# Reading a nanobody interface on a peptidylprolyl isomerase

The target is a peptidylprolyl isomerase, or possibly one domain of it, from a class of enzymes that speed the cis–trans switch of peptide bonds preceding proline.

Target sequence: MADKIKCSHILVKKQGEALAVQERLKAGEKFGKLAKELSIDGGSAKRDGSLGYFGRGKMVKPFEDAAFRLQVGEVSEPVKSEFGYHVIKRLG

The site combines a largely hydrophobic pocket (H9, L51, M59, V60, F63, F83 and H86) with a more polar rim, including a loop and helix running from S39 to R47. The binder is a 115-residue nanobody that reaches it with all three binding loops, CDR1, CDR2 and CDR3.

Starting design: QVQLQESGGGLVQPGGSLRLSCAASGSIIRYADVGWYRQPPGKQREWVATIDIFMRTEYADSVKGRFAISRDNAKNTVYLQMNDLKPEDTAVYYCNADTKYGESWGQGTQVTVSS

The predicted pose of the binder on its target:
């Protein structure tokens, strides 16, 4: 069980947008490119969606719970939080 | 297009405190990384602190433990609480919001720490 994990995310306002992101990822589009194009998290979007390494207690709870369930390389279902919908990829 | 206005600067004695505010208008900054920078007299602008959308904070080594950045998204405002101020903290302080549409800077507020 990792104490810290490395993730990227794409944050969008609507569930339908998050579902569309998932479909484009399945079609082979690059996560970082979609983050730059679509994510409303302005800071991480410029860094290919990267949030770096983080431990528990650092992110909003729905994000944290989803992120820590992912295996390295896995992309989450859309995760609702107070900010909108996250599509999360675990990198480490 | 977000507009940023700093306030709260002034003259303070060493060991004193000030709270700077960065009020945003024209657009919400909830989804932006927001930072504070400062320009000491005769020196280049330097980074001070950053807060992201998750409230994660980072600080320059020179201010760690003395300064605290925070945000109040309901007021569309970011703050810099500056404690235990030293003469070397004298500078014009600028806030910066980094949004998906680009970077915005305020006009700055002067902080002078002098005995």
């Amino acid at each position: 069980m990792a104490d810290k994990i490395k993730c990227s995310h794409i944050l969008v306002k609507k569930q339908g947008e998050a579902l569309a992101v998932q479909e484009r990822l399945k079609a082979g589009e690059k996560f970082g490119k979609l983050a730059k194009e679509l994510s409303i998290d302005g800071g991480s979007a410029k860094r290919d969606g990267s949030l770096g390494y983080f431990g528990r207690g650092k992110m909003v709870k729905p994000f944290e719970d989803a992120a820590f369930r992912l295996q390295v390389g896995e992309v989450s279902e859309p995760v609702k939080s107070e900010f909108g919908y996250h599509v999360i990829k675990r990198l480490g | 297009q977000v507009q940023l206005q700093e306030s709260g600067g002034g003259l303070v004695q060493p060991g004193g405190s000030l709270r700077l505010s960065c009020a945003a208008s024209g657009s919400i900054i909830r989804y932006a990384d927001v930072g504070w920078y400062r320009q000491p007299p005769g020196k280049q602008r330097e980074w001070v602190a950053t807060i992201d959308i998750f409230m994660r904070t980072e600080y320059a080594d020179s201010v760690k433990g003395r300064f605290a950045i925070s945000r109040d998204n309901a007021k569309n405002t970011v703050y810099l609480q500056m404690n235990d101020l030293k003469p070397e903290d004298t500078a014009v302080y600028y806030c910066n919001a980094d949004t998906k549409y680009g970077e915005s800077w305020g006009q700055g507020t002067q902080v002078t720490v002098s005995s």

Numbering runs sequentially along each chain, not by an antibody scheme. All structures and binding outcomes here come from computation, and none from measurement. Each design is made from the best design so far and compared with it.

## The rim at E82 and the strand at L51

The first design carries R30->I in CDR1, and predicted binding is essentially unchanged. The arginine forms a salt bridge with target E82 and a hydrogen bond to its backbone. Isoleucine gives up both and rests against target F83, while binder K100 gains a hydrogen bond to the backbone of target S39. The gains may offset the losses, and the starting design stays the best so far.

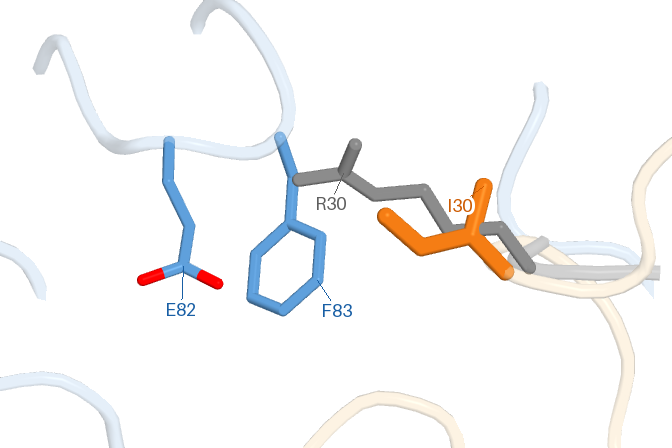
R30->I beside target E82 and F83, with the old side chain in gray, the new one in orange and target residues in blue. Throughout, dashed lines are the polar contacts of just the one model drawn; only those that persist from model to model count as bonds in the text.

With R56->Y in CDR2, predicted affinity is lower. R56 hydrogen-bonds to the backbone of target L51 and lies against M59, whereas tyrosine contacts K58 instead. Elsewhere, binder K100 gains the bond to target S39, and binder T99 loses its backbone hydrogen bond to target K46. The ring probably cannot place a donor where arginine does, so R56 stays.

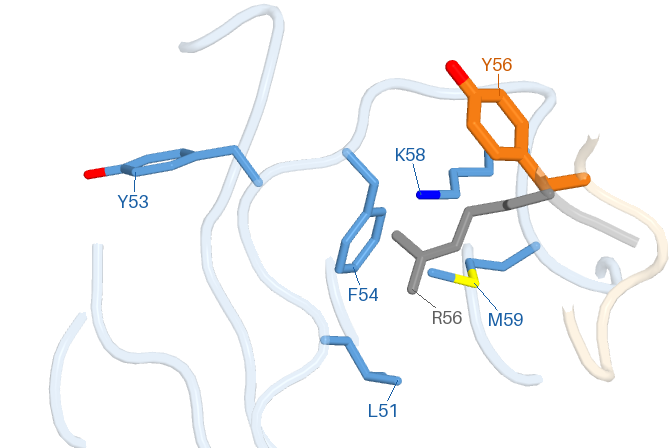
R56->Y with target L51, K58 and M59.

R56->L is strongly disfavored by the calculation, which finds no reliable placement for the nanobody. Leucine could in principle cover target M59, but it cannot hydrogen-bond to L51. This suggests that hydrophobic contact alone is not enough here.

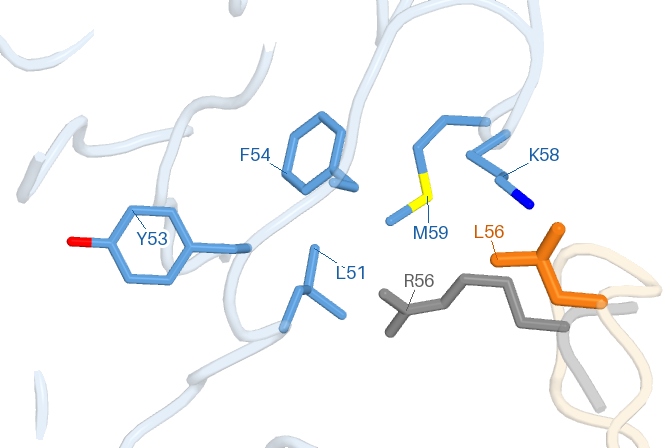
R56->L near target L51, Y53 and M59.

## The pocket around H9 and F63

For F54->L, also in CDR2, the predicted effect is large and negative, and the binding mode becomes uncertain. Binder F54 sits in the pocket, touching target H9, L51, M59, V60, F63, F83 and H86. Leucine is hydrophobic too, but smaller and not flat, so it probably leaves part of this aromatic-lined hollow empty.

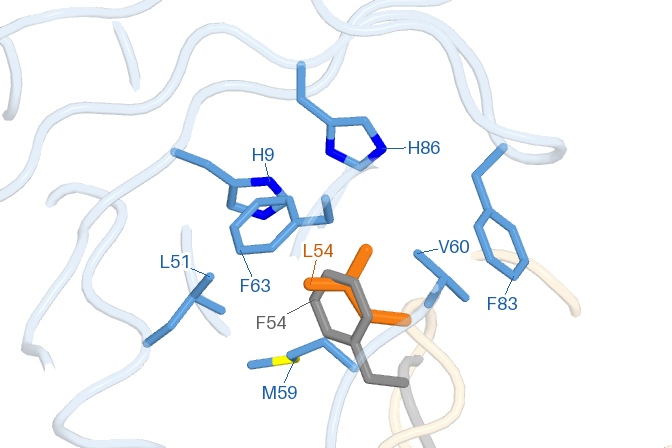
F54->L among target H9, L51, M59, V60, F63, F83 and H86.

Combining R30->Y with F54->I greatly reduces predicted binding and leaves no dependable model of the complex. The design gives up the arginine that pairs with target E82 and puts a short, branched side chain in place of the pocket ring. The earlier single substitutions make position 54 the likelier cause, but this pair cannot separate the two.

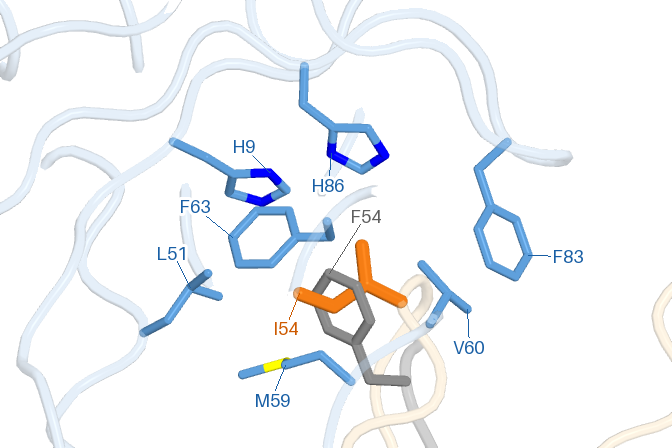
F54->I with target H9, M59, F63, F83 and H86.

The next design pairs F54->W with R56->F, and its predicted affinity is much lower. No convincing binding mode emerges. Tryptophan may be too bulky for the pocket, and phenylalanine cannot make arginine's hydrogen bond to target L51. Either could be responsible, and neither is kept.

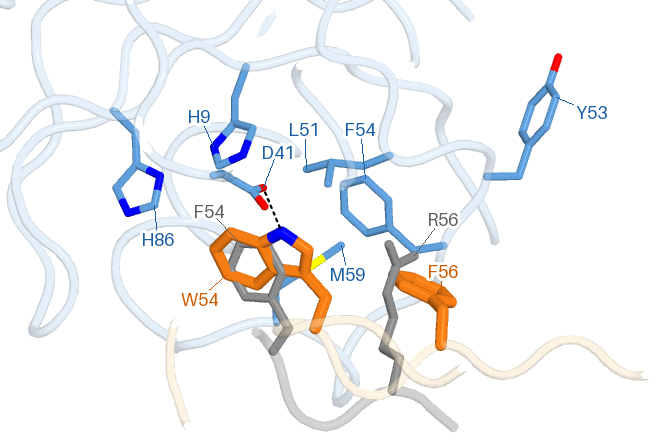
F54->W and R56->F near target H9, D41, L51, M59 and H86.

## The CDR1 and CDR2 loops

Y31->R together with D33->E, both in CDR1, is heavily disfavored by the calculation, and the placement is unresolved. Y31 lies against target L11, I40 and F83 and hydrogen-bonds to K13 and the backbone of F83, while its own backbone bonds to that of G42. D33 touches target G43 and forms a salt bridge with R47, but sits near the like-charged D41. Arginine may suit the hydrophobic patch poorly, and glutamate keeps the negative charge, though their separate effects are unknown.

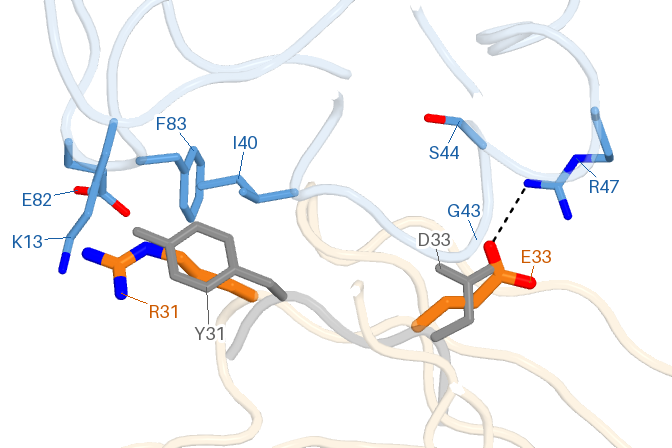
Y31->R and D33->E with target K13, I40, G43, R47 and F83.

M55->A, in CDR2, improves predicted binding. Neither methionine nor alanine makes a lasting contact with the target, so the contacts do not explain the gain. An effect on the loop between binder F54 and R56 is one possibility. This becomes the best design so far, and A55 is carried forward.

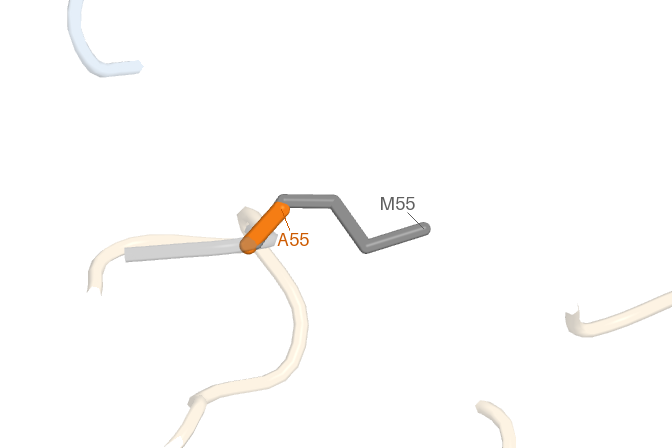
M55->A, with no target residue close enough to be drawn.

With Y31->D, predicted affinity is far lower, and the calculation cannot settle on a complex. Aspartate is too short to replace the ring against target L11, I40 and F83, or probably to reach the F83 backbone. It also brings charge to a nonpolar patch, as arginine does, suggesting that this spot prefers a large, uncharged side chain.

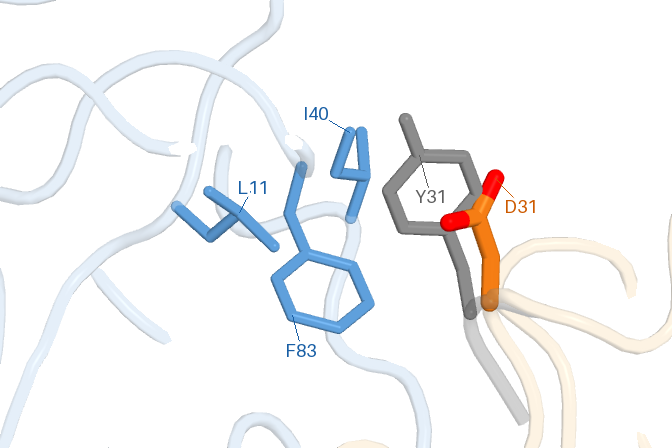
Y31->D, laid onto the earlier design's pose, with target L11, I40 and F83.

The predicted effect of F54->Y is strongly negative, and the resulting arrangement is unreliable. Tyrosine adds only a hydroxyl to the ring that sits among target H9, M59, F63 and their neighbors. The pocket may have neither room nor a hydrogen-bond partner for it, so being aromatic does not seem sufficient.

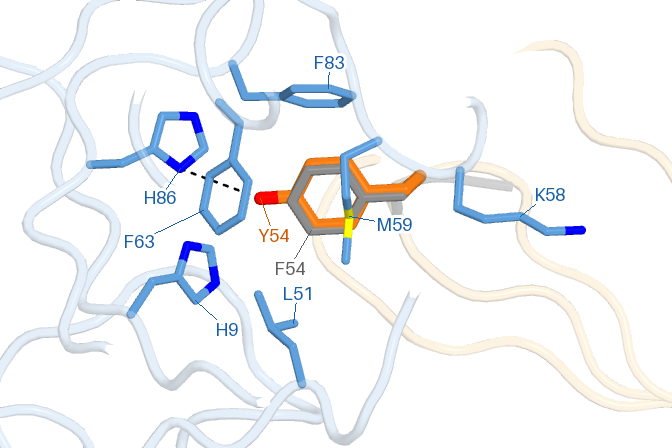
F54->Y with target H9, L51, M59, F63, F83 and H86.

## The K46 helix, the D41 loop and the neighboring pocket

A design with R30->K in CDR1 and D98->I in CDR3 is favored by the calculation. In the design it is made from, R30 hydrogen-bonds to the backbone of target E82 and touches F83, and lysine does the same. Isoleucine loses aspartate's salt bridge with target K46 but still leans on that residue, whose long hydrocarbon stem can suit a nonpolar partner. Exposed salt bridges often contribute little, because water competes for both charges. Neither substitution can be credited alone, and both enter the best design so far.

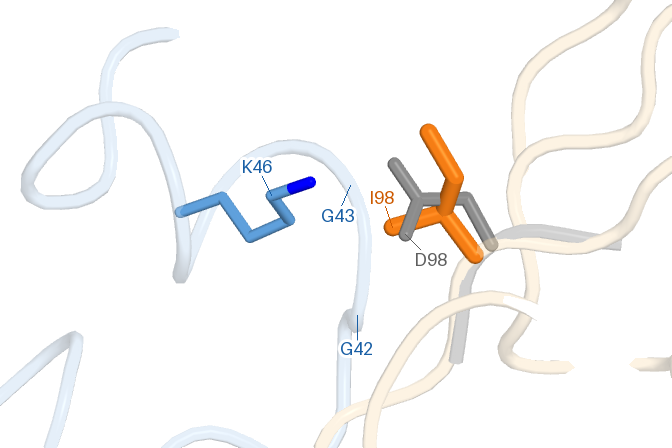
D98->I beside target G42, G43 and K46.

When I53->E and R56->Y are made together in CDR2, predicted binding is sharply reduced and no trustworthy placement is found. Binder I53 rests against target D41, so glutamate would bring like charges together. Tyrosine replaces an arginine that here bonds to target L51 and touches K58 and M59. Since R56->Y is already disfavored alone, the share due to glutamate is unclear.

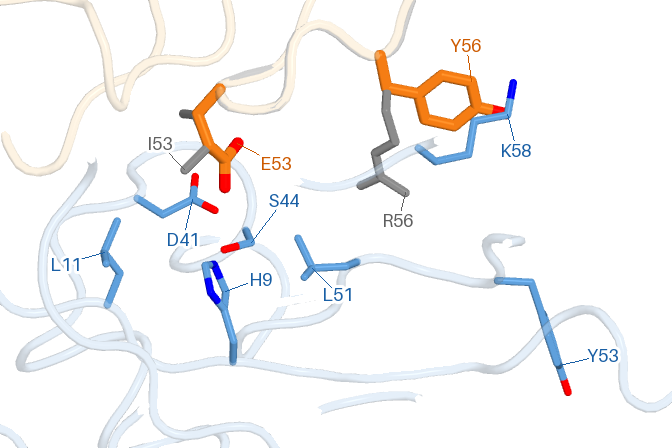
R56->Y and I53->E, laid onto the earlier design's pose, with target D41, L51 and K58.

F54->M gives much lower predicted affinity. Methionine still reaches target M59, F63 and H86, but loses the ring's contacts with H9, L51, V60 and F83. A slim, flexible chain apparently fills only part of the space that phenylalanine spans, so F54 remains.

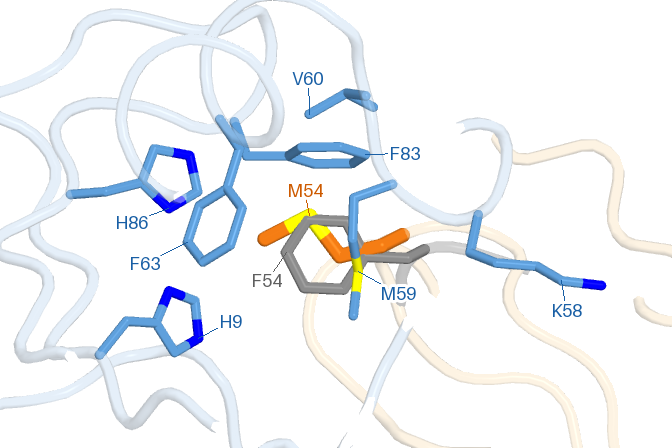
F54->M among target H9, M59, V60, F63, F83 and H86.

For D33->T in CDR1, the predicted effect is positive. Aspartate touches target G43 and pairs with R47, but lies close to the negative D41. Neutral threonine only grazes D41 and G43. Relief of the repulsion plausibly outweighs the lost salt bridge, a reminder to consider all of a charge's neighbors. T33 joins the best design so far.

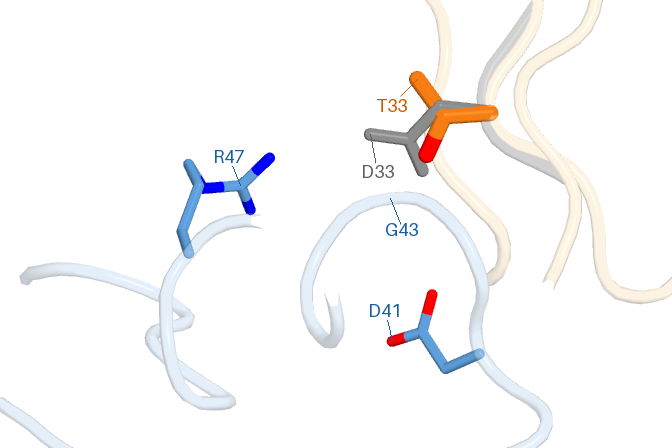
D33->T with target D41, G43 and R47.

## Around L51, K46 and the pocket

R56->P is disfavored by a wide margin in the calculation, which yields no dependable binding mode. Arginine here lies against target L51 and M59 and hydrogen-bonds to the L51 backbone. Proline has no donor and little reach, and its ring may also distort CDR2 near binder F54.

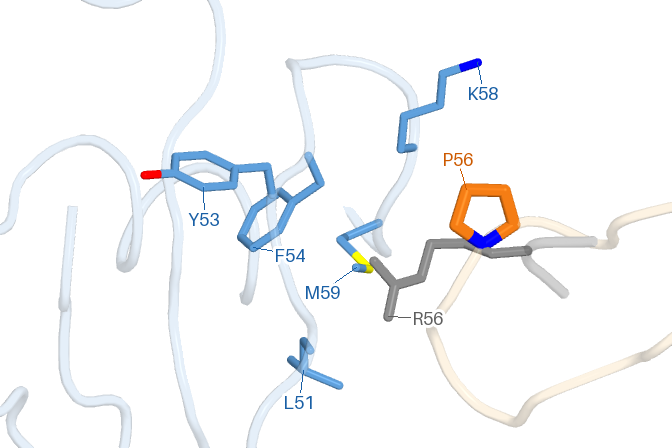
R56->P near target L51, Y53 and M59.

On this background, R56->Y greatly reduces predicted binding. Tyrosine once more contacts target K58 in place of L51 and M59, and the hydrogen bond is lost. Binder Y31 gains a contact with target K13, which apparently does not compensate. The substitutions adopted since the earlier R56->Y design do not make tyrosine acceptable.

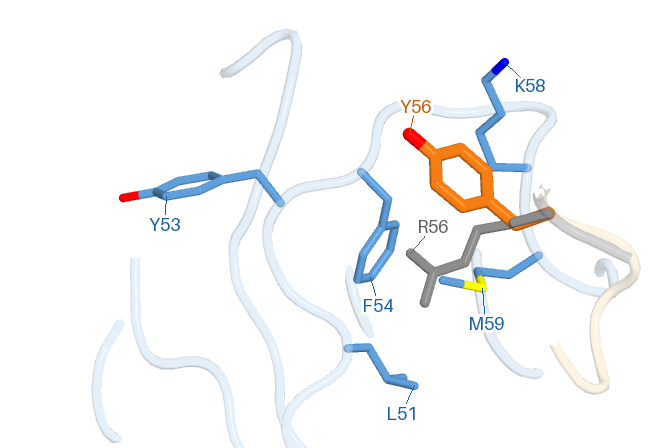
R56->Y with target L51, Y53, K58 and M59.

Predicted affinity is far lower with I98->P in CDR3. Isoleucine leans on target K46, while proline only brushes K46 and G42. Binder Y31 also loses its backbone-to-backbone hydrogen bond with target G42. Proline's constrained backbone may shift how the nanobody sits, spreading the cost to another loop.

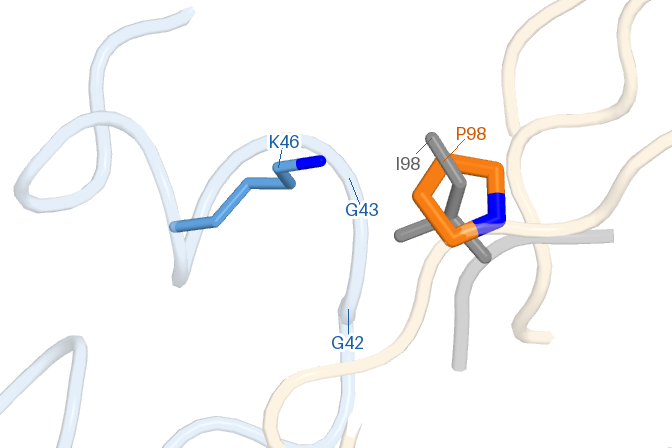
I98->P beside target G42, G43 and K46.

R56->H has a large negative predicted effect. Histidine keeps no consistent contact with the target, losing both the bond to L51 and the contact with L51 and M59. It can donate a hydrogen bond, but is probably too short to deliver one here.

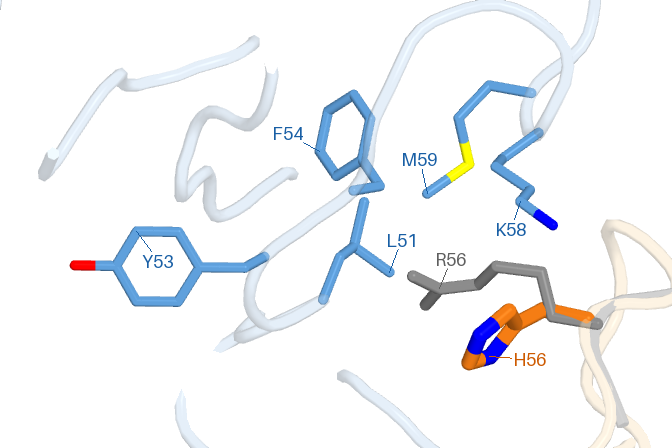
R56->H near target L51, K58 and M59.

With F54->E, predicted binding is much reduced, and the placement of the nanobody is in doubt. Glutamate removes the ring that touches target H9, L51, M59, V60, F63, F83 and H86. It would also bury a charge in a mostly nonpolar pocket, which is generally costly. The substitution is not kept.

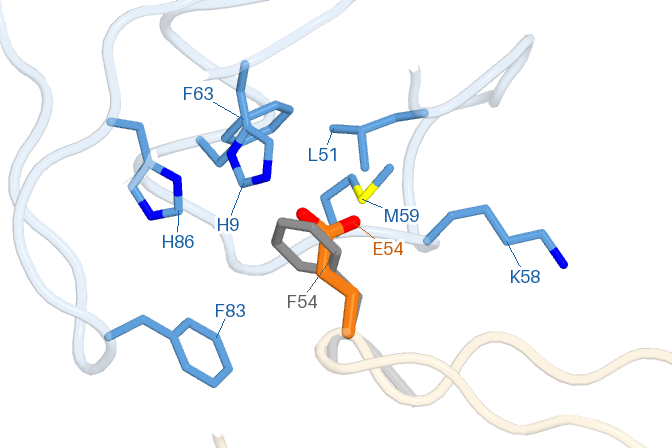
F54->E, laid onto the earlier design's pose, with target H9, M59, F63, F83 and H86.

## What this target wants from a binder

The best design overall carries R30->K, D33->T, M55->A and D98->I. Its predicted affinity is much higher than that of the starting design, and its interface is modelled with confidence.

Final design: QVQLQESGGGLVQPGGSLRLSCAASGSIIKYATVGWYRQPPGKQREWVATIDIFARTEYADSVKGRFAISRDNAKNTVYLQMNDLKPEDTAVYYCNAITKYGESWGQGTQVTVSS

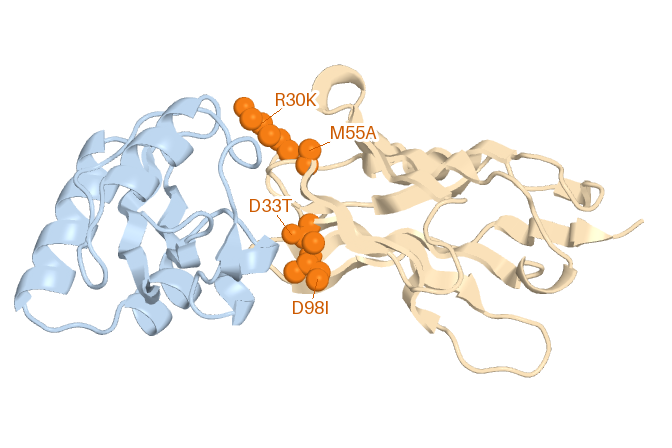
The whole final complex, with the target in pale blue, the binder in pale orange and side chains that differ from the start as orange spheres.

The predictions favor keeping binder F54, R56 and Y31 as the core. Position 54 appears to need phenylalanine's exact shape in the pocket, since smaller, more flexible, hydroxylated and charged replacements all fare badly. Position 56 favors arginine, a long donor that reaches the backbone of target L51 while lying along M59. Position 31 favors tyrosine, which covers target L11, I40 and F83 and hydrogen-bonds to the F83 backbone.

The rim allows more freedom. Binder position 30 takes arginine, isoleucine or, in a paired change, lysine beside target E82 and F83. The predictions favor neutral threonine at 33 and alanine at 55. Isoleucine at 98, adopted together with K30, lies against target K46, while binder I53 touches target D41 and F83, and binder K100 touches target I40.

The predictions argue against negative charge near target D41, charged side chains at binder positions 31 and 54, and proline at 56 or 98. They favor close fit and hydrogen bonds to the target's backbone, and the best design keeps none of the starting salt bridges.